# Side-chain replacements in a nanobody against a SnoaL-like protein

The nanobody covers a mostly helical surface of a bacterial SnoaL-like domain-containing protein, where acidic and polar side chains lie beside a small hydrophobic patch. All structures and outcomes here are model predictions, not experimental results.

Target sequence: MSMENQKDITLQFNEAITNQDIDGLAVLMTDDHVFIDSANTEFRGKDKALQAWQGFFEAFPEYKNVFDQVEAKTDTVVILGHSICPSNKELDGPAIWTAKVEGDKLAEWRVYEDTSENRKKLGIAG

Starting binder sequence: DVQLVESGGGLVQPGGSLRLSCAASESILRTNSMAWYRQGPGEQRELVAVISIRGNTLYADSVKGRFTISRDNAKNMVYLLMSNLRPEDTAVYYCNRNSKEPWGQGTQVTVSS

Here is the predicted structure of the unmutated complex.
């Protein structure tokens, strides 16, 4: 698994989020995919994750992620950026994401609050 | 306006092959995964195959190994190559993105001896 391939799969996943492309998310997930939100709530399994995304897109149709820095490590992609969501301030601002890639699919998509503690935990400079 | 135009259906014997075509706008193809669905008599429309913007694919178990979805962004086309057709593949086939309205007219595939 090349680091360039891991970044590309992660960028494709974000494109699907931005486009509200449920079918595109489904293509990119492993069957045992897990989504973990910033409150550490886990949606285990592709079907449960897709249901969560469907509900999220219905609630927040303007939501977009902006990736500022993307770095692939051994088996994890770490992303710094921010979300745009004017209708919900909790979703509008800095965020950190991680993606775990298996083959050509995402096994895990995780959101962290962008705090000094989380940056240190994730090995992010600055 | 979204316009999706399916073609290529017809009557074919079991074991035969058909290639379905879907003309779609450049703007849709640039921003969406595309999919083929089918609807048999009295049935709900079901997903058959998906192809992502970057070419990754997903197939229903009932068609895996027999059908191939592809896209040609330069020609604004999505295709479904169907091989080893069976009577249970008889349906109206539709292309779309994420099951959104409007749907095209579809193209009828009938597999019968």
């Amino acid at each position: 698994m090349s680091m360039e391939n891991q970044k590309d799969i992660t960028l494709q996943f974000n494109e699907a989020i931005t486009n509200q492309d449920i079918d595109g998310l489904a293509v990119l997930m492993t069957d045992d995919h897990v989504f973990i939100d910033s409150a550490n709530t886990e949606f285990r399994g592709k079907d449960k994750a897709l249901q969560a995304w469907q509900g999220f897109f219905e609630a927040f149709p303007e939501y977009k992620n902006v990736f500022d820095q993307v770095e692939a490590k051994t088996d994890t992609v770490v992303i710094l950026g921010h979300s745009i969501c004017p209708s919900n301030k909790e979703l509008d601002g800095p965020a950190i994401w991680t993606a775990k890639v298996e083959g050509d699919k995402l096994a895990e998509w995780r959101v962290y609050e962008d705090t000094s503690e989380n940056r240190k935990k994730l090995g992010i400079a600055g | 306006d979204v316009q999706l135009v399916e073609s290529g259906g017809g009557l074919v014997q079991p074991g035969g092959s058909l290639r379905l075509s879907c003309a779609a706008s450049e703007s849709i193809l640039r921003t969406n995964s595309m999919a083929w669905y089918r609807q048999g008599p009295g049935e709900q429309r079901e997903l058959v195959a998906v192809i992502s913007i970057r070419g990754n694919t997903l197939y229903a178990d009932s068609v895996k190994g027999r059908f191939t979805i592809s896209r040609d962004n330069a020609k604004n086309m999505v295709y479904l190559l169907m091989s080893n057709l069976r009577p249970e593949d008889t349906a109206v086939y539709y292309c779309n993105r994420n099951s959104k309205e409007p749907w095209g007219q579809g193209t009828q595939v009938t597999v019968s001896s």

Numbering is sequential along each chain, not by an antibody scheme. Initially, binder residues S33, Y37 and N98 gather around the target's D21 and D23, while CDR2 reaches its Q12, E15 and V27. Each mutant carries one binder replacement and is compared with the parent sequence, the best design up to that point.

## N98F

Problem: Predict the direction in which N98F shifts affinity for the target.

Solution: Sharply downward, by prediction. In CDR3, N98 hydrogen-bonds to the target's D21 and D23 and to the backbone of I22 and D23. With phenylalanine, the model finds no convincing docking. A bulky ring probably cannot replace a compact amide in this polar network.

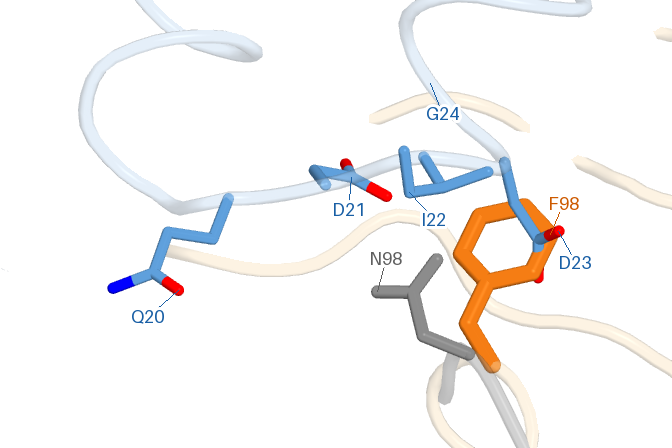
N98F overlaid on the parent's pose near target Q20 to G24, with the old side chain gray, the new one orange and target residues blue. These views use one predicted model apiece and draw its polar contacts as dashes; a bond that most other predictions lack is treated as absent in the text.

## S33T

Problem: Is S33T a help, a hindrance or neither for binding?

Solution: A major hindrance, the model predicts. S33 in CDR1 hydrogen-bonds to target D21 and the G24 backbone, and rests against D23. The mutant cannot be placed reliably. Threonine keeps the hydroxyl, so its extra methyl group may be more than this spot can hold.

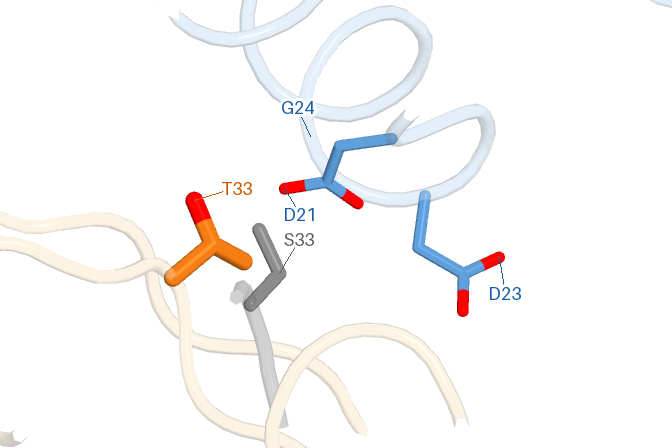
S33T beside target D21, D23 and G24.

## N32V

Problem: What verdict would you give N32V?

Solution: Favourable; predicted binding goes up. N32 in CDR1 only grazes target D21, whereas valine packs against it, and binder I53 gains contact with target E15. The branched side chain may seat the loops more snugly. This mutant becomes the parent sequence.

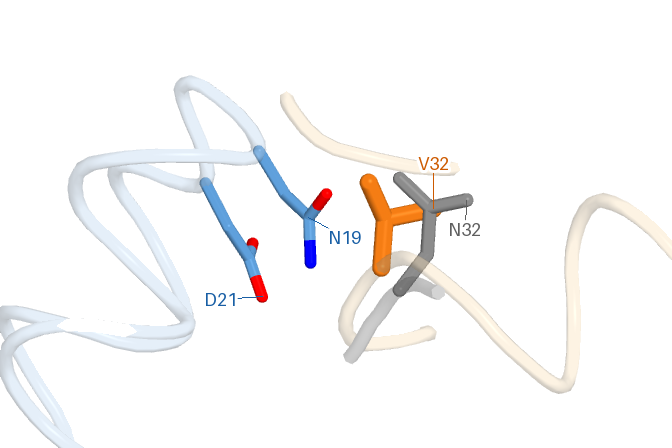
N32V with target N19 and D21.

## T57H

Problem: Does T57H bind better or worse than the parent sequence?

Solution: Worse, as computed. Threonine and histidine at this CDR2 position both merely brush target V27. Elsewhere, binder R54 gains a salt bridge with target D8, but binder I53 loses its packing on E15. The loop may shift unfavourably, though these contacts do not clearly explain the decline. T57 stays.

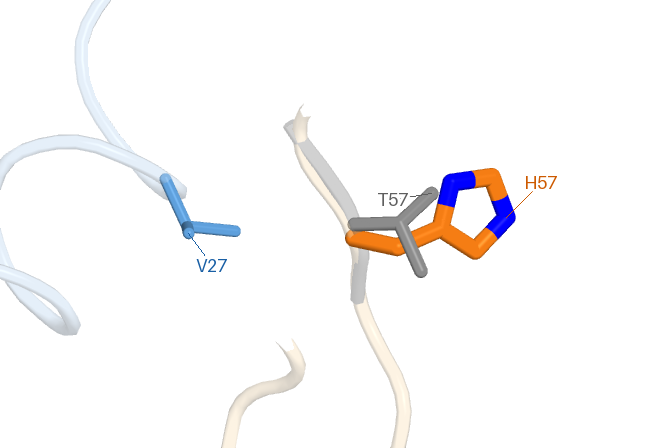
T57H near target V27.

## R54Q

Problem: Which way does R54Q move affinity?

Solution: Downward; a large drop is expected. R54 in CDR2 lies against target Q12 and forms a salt bridge with E15. The glutamine mutant has no dependable bound arrangement. Being shorter and neutral, it presumably forfeits the charge pairing that holds this loop to the acidic helix.

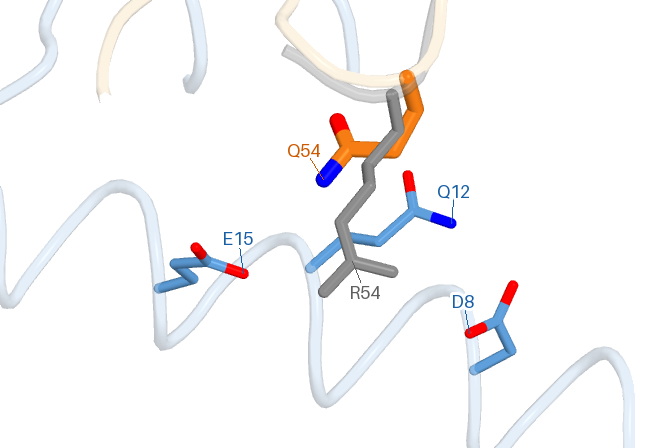
R54Q with target D8, Q12 and E15.

## A35H

Problem: Does A35H help binding, hinder it or do neither?

Solution: It hinders predicted binding severely. A35, at the end of CDR1, makes only slight contact with target D23, yet histidine leaves the docking uncertain. The ring may crowd D23 and the binder residues around it. A position with little contact need not have room to spare.

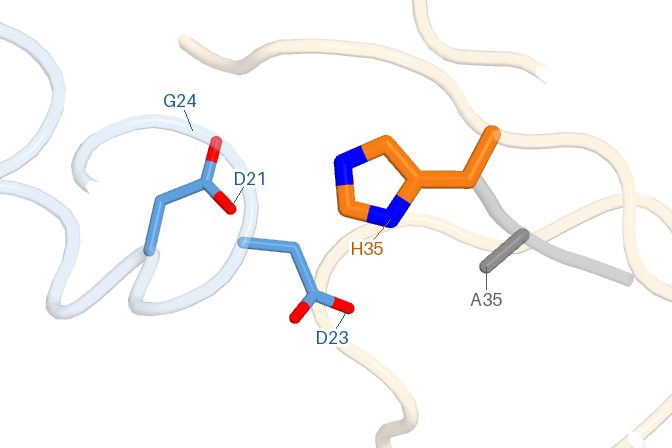
A35H near target D21, D23 and G24.

## T31V

Problem: What is your verdict on T31V?

Solution: Strongly unfavourable in the model. T31 in CDR1 hydrogen-bonds to target N19 through its own backbone, and the valine mutant yields no trustworthy complex. Valine could make the same backbone bond, so the contact does not explain this result. Perhaps the threonine hydroxyl helps shape the loop.

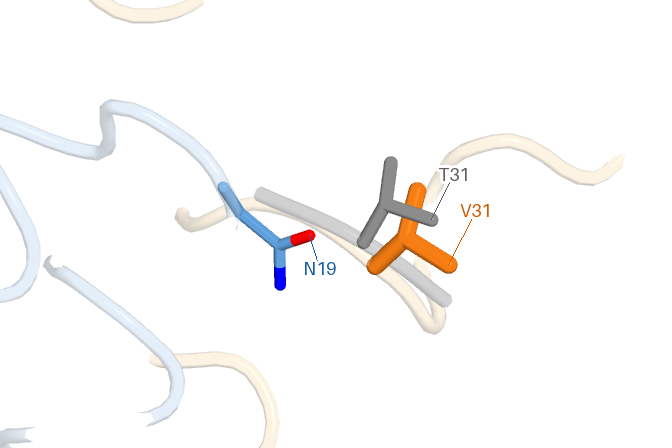
T31V beside target N19.

## S33Q

Problem: Is binding better or worse with S33Q than with the parent sequence?

Solution: Far worse, by prediction. Serine's bonds to target D21 and the G24 backbone give way to an unresolved binding mode. Glutamine can hydrogen-bond too, but its amide probably extends too far for partners this close.

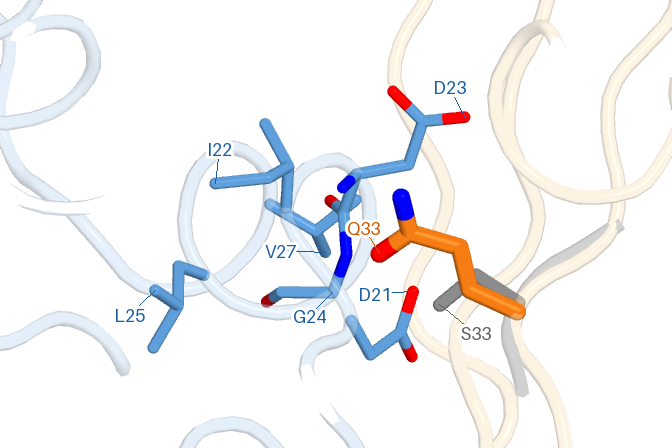
S33Q overlaid on the parent's pose, with target D21 to L25 and V27.

## L58G

Problem: Predict how L58G shifts affinity.

Solution: Downward; affinity likely drops. L58 in CDR2 lightly touches target A26, V27 and K46, while glycine keeps only a faint contact with V27. Removing the side chain may uncover the hydrophobic patch and loosen the binder's backbone. L58 is retained.

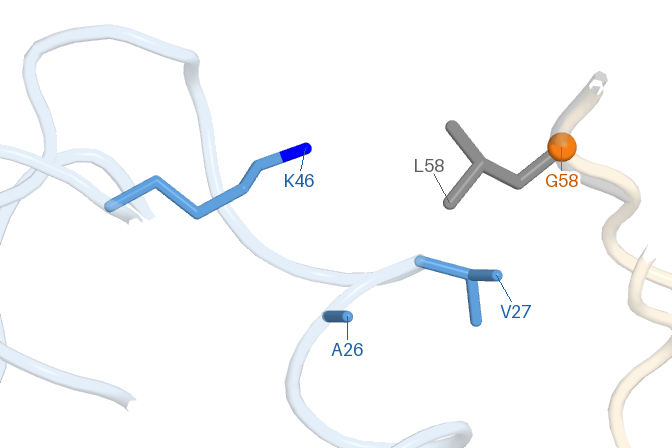
L58G with target A26, V27 and K46.

## N56F

Problem: Would you call N56F a help, a hindrance or neither?

Solution: A serious hindrance to modelled binding. N56 in CDR2 hydrogen-bonds to target Q12 and packs against V27. With phenylalanine, the model cannot settle on a placement. The ring might suit V27, but it cannot supply the bond to Q12, which may matter more.

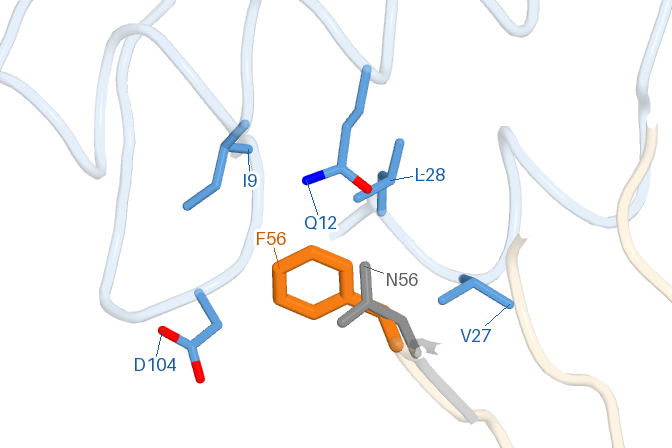
N56F among target I9, Q12, V27, L28 and D104.

## S33H

Problem: How would you judge S33H?

Solution: Unfavourable; computed binding falls steeply. The mutant lacks a credible docked structure. Although histidine is polar, its rigid ring is probably too large for the space that serine fills against target D21, D23 and G24.

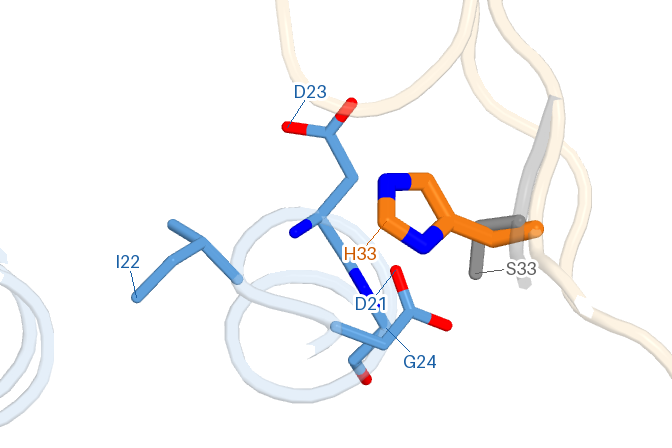
S33H overlaid on the parent's pose, with target D21 to G24.

## N98R

Problem: Does N98R leave binding better or worse than the parent sequence does?

Solution: Much worse, the model predicts, with no reliable complex emerging. A positive charge looks attractive beside target D21 and D23, but asparagine also bonds to the target's backbone at close range. Arginine, like phenylalanine, is probably too large to reproduce that geometry.

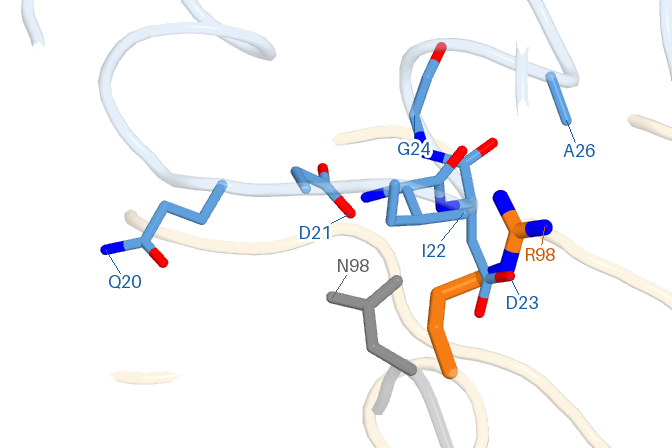
N98R overlaid on the parent's pose, with target Q20 to G24 and A26.

## S33R

Problem: In which direction does S33R shift affinity?

Solution: Far downward, as modelled. Where serine nestles against target D21, D23 and G24, arginine leaves the binder's position in doubt. Threonine, glutamine, histidine and arginine differ in chemistry but are all larger than serine, which suggests that space is the limit.

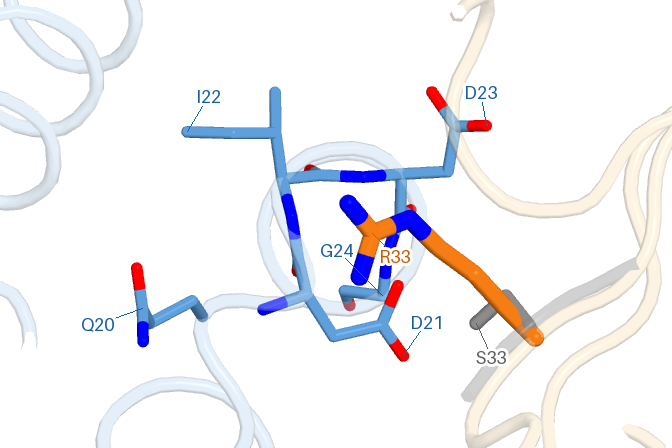
S33R overlaid on the parent's pose, with target Q20 to G24.

## N56I

Problem: Is N56I a help, a hindrance or neither?

Solution: A large predicted hindrance. Asparagine contacts both Q12 and V27 on the target, whereas the isoleucine mutant does not dock convincingly. Isoleucine is smaller than phenylalanine but equally unable to hydrogen-bond through its side chain, pointing to lost polarity as the shared cause.

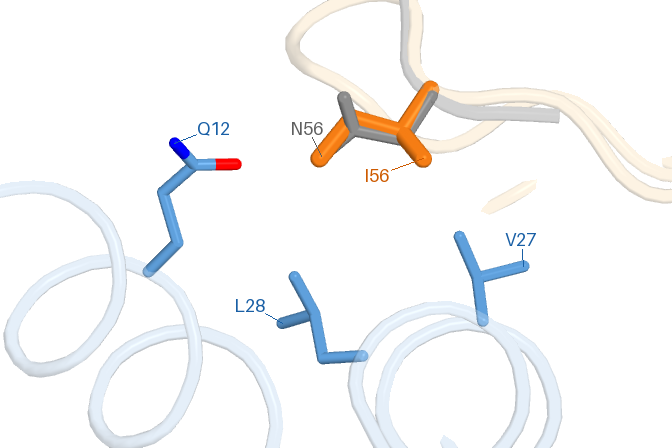
N56I with target Q12, V27 and L28.

## N56R

Problem: What verdict does N56R earn?

Solution: Favourable; binding is expected to rise. Arginine keeps the hydrogen bond to target Q12 and the packing on V27. It also contacts L28 and reaches D104 in a target loop, forming a salt bridge and bonding to its backbone. A long carbon chain with a charged tip seems to suit a hydrophobic patch bordered by polar groups. N56R joins N32V in the parent sequence.

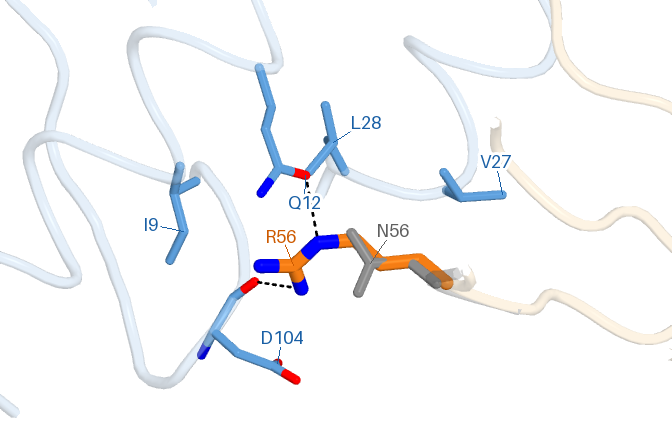
N56R among target I9, Q12, V27, L28 and D104.

## S52T

Problem: Is binding better or worse with S52T than with the parent sequence?

Solution: Better, by prediction. S52 in CDR2 scarcely reaches target V27, while threonine packs against it, plausibly through the added methyl group. Binder R56 also rearranges: it gives up contact with V27 and L28 and its bond to the D104 backbone, but gains a salt bridge with D8 and packing on Q12. Either change could contribute to the gain. S52T is carried forward.

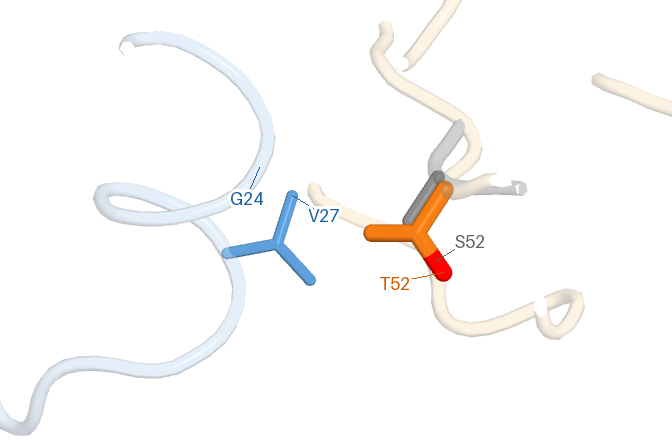
S52T beside target G24 and V27.

## The resulting design

The best design combines N32V, N56R and S52T. It is predicted to bind far better than the starting nanobody, although confidence in its modelled interface is only moderate.

Final binder sequence: DVQLVESGGGLVQPGGSLRLSCAASESILRTVSMAWYRQGPGEQRELVAVITIRGRTLYADSVKGRFTISRDNAKNMVYLLMSNLRPEDTAVYYCNRNSKEPWGQGTQVTVSS

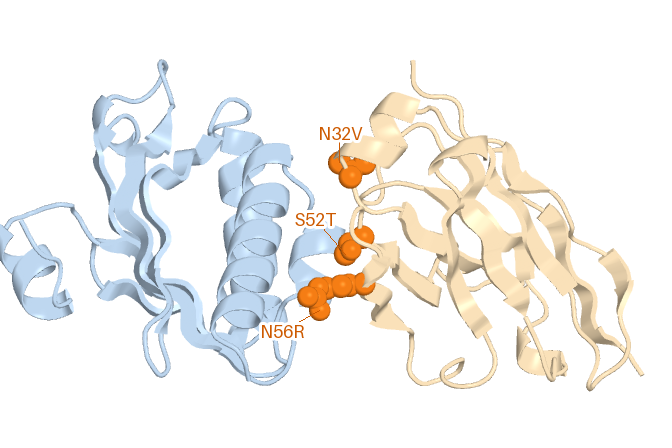
The whole final complex, with the target pale blue, the binder pale orange and side chains that differ from the start as orange spheres.

## What this target wants from a binder

Around the target's D21 to G24, the predictions favour compact hydrogen-bonding side chains: serine at binder position 33 and asparagine at 98, with framework Y37 bonding to D23. Nearby, they prefer a small alanine at 35 and threonine at 31.

Toward the target's D8, E15 and D104, they favour long, positively charged side chains. Binder R54 pairs with E15, while R56 pairs with D8 and D104 and hydrogen-bonds to Q12.

Modest gains in packing also suit the modelled interface. Binder V32 rests on target D21 and I53 on E15, while V50, T52 and L58 cover V27.

The predictions argue against enlarging positions 33, 35 or 98, even with a positive charge at 33 or 98 to match the nearby aspartates. They also disfavour removing the charge at 54, purely hydrophobic side chains at 56, valine at 31, histidine at 57 and glycine at 58.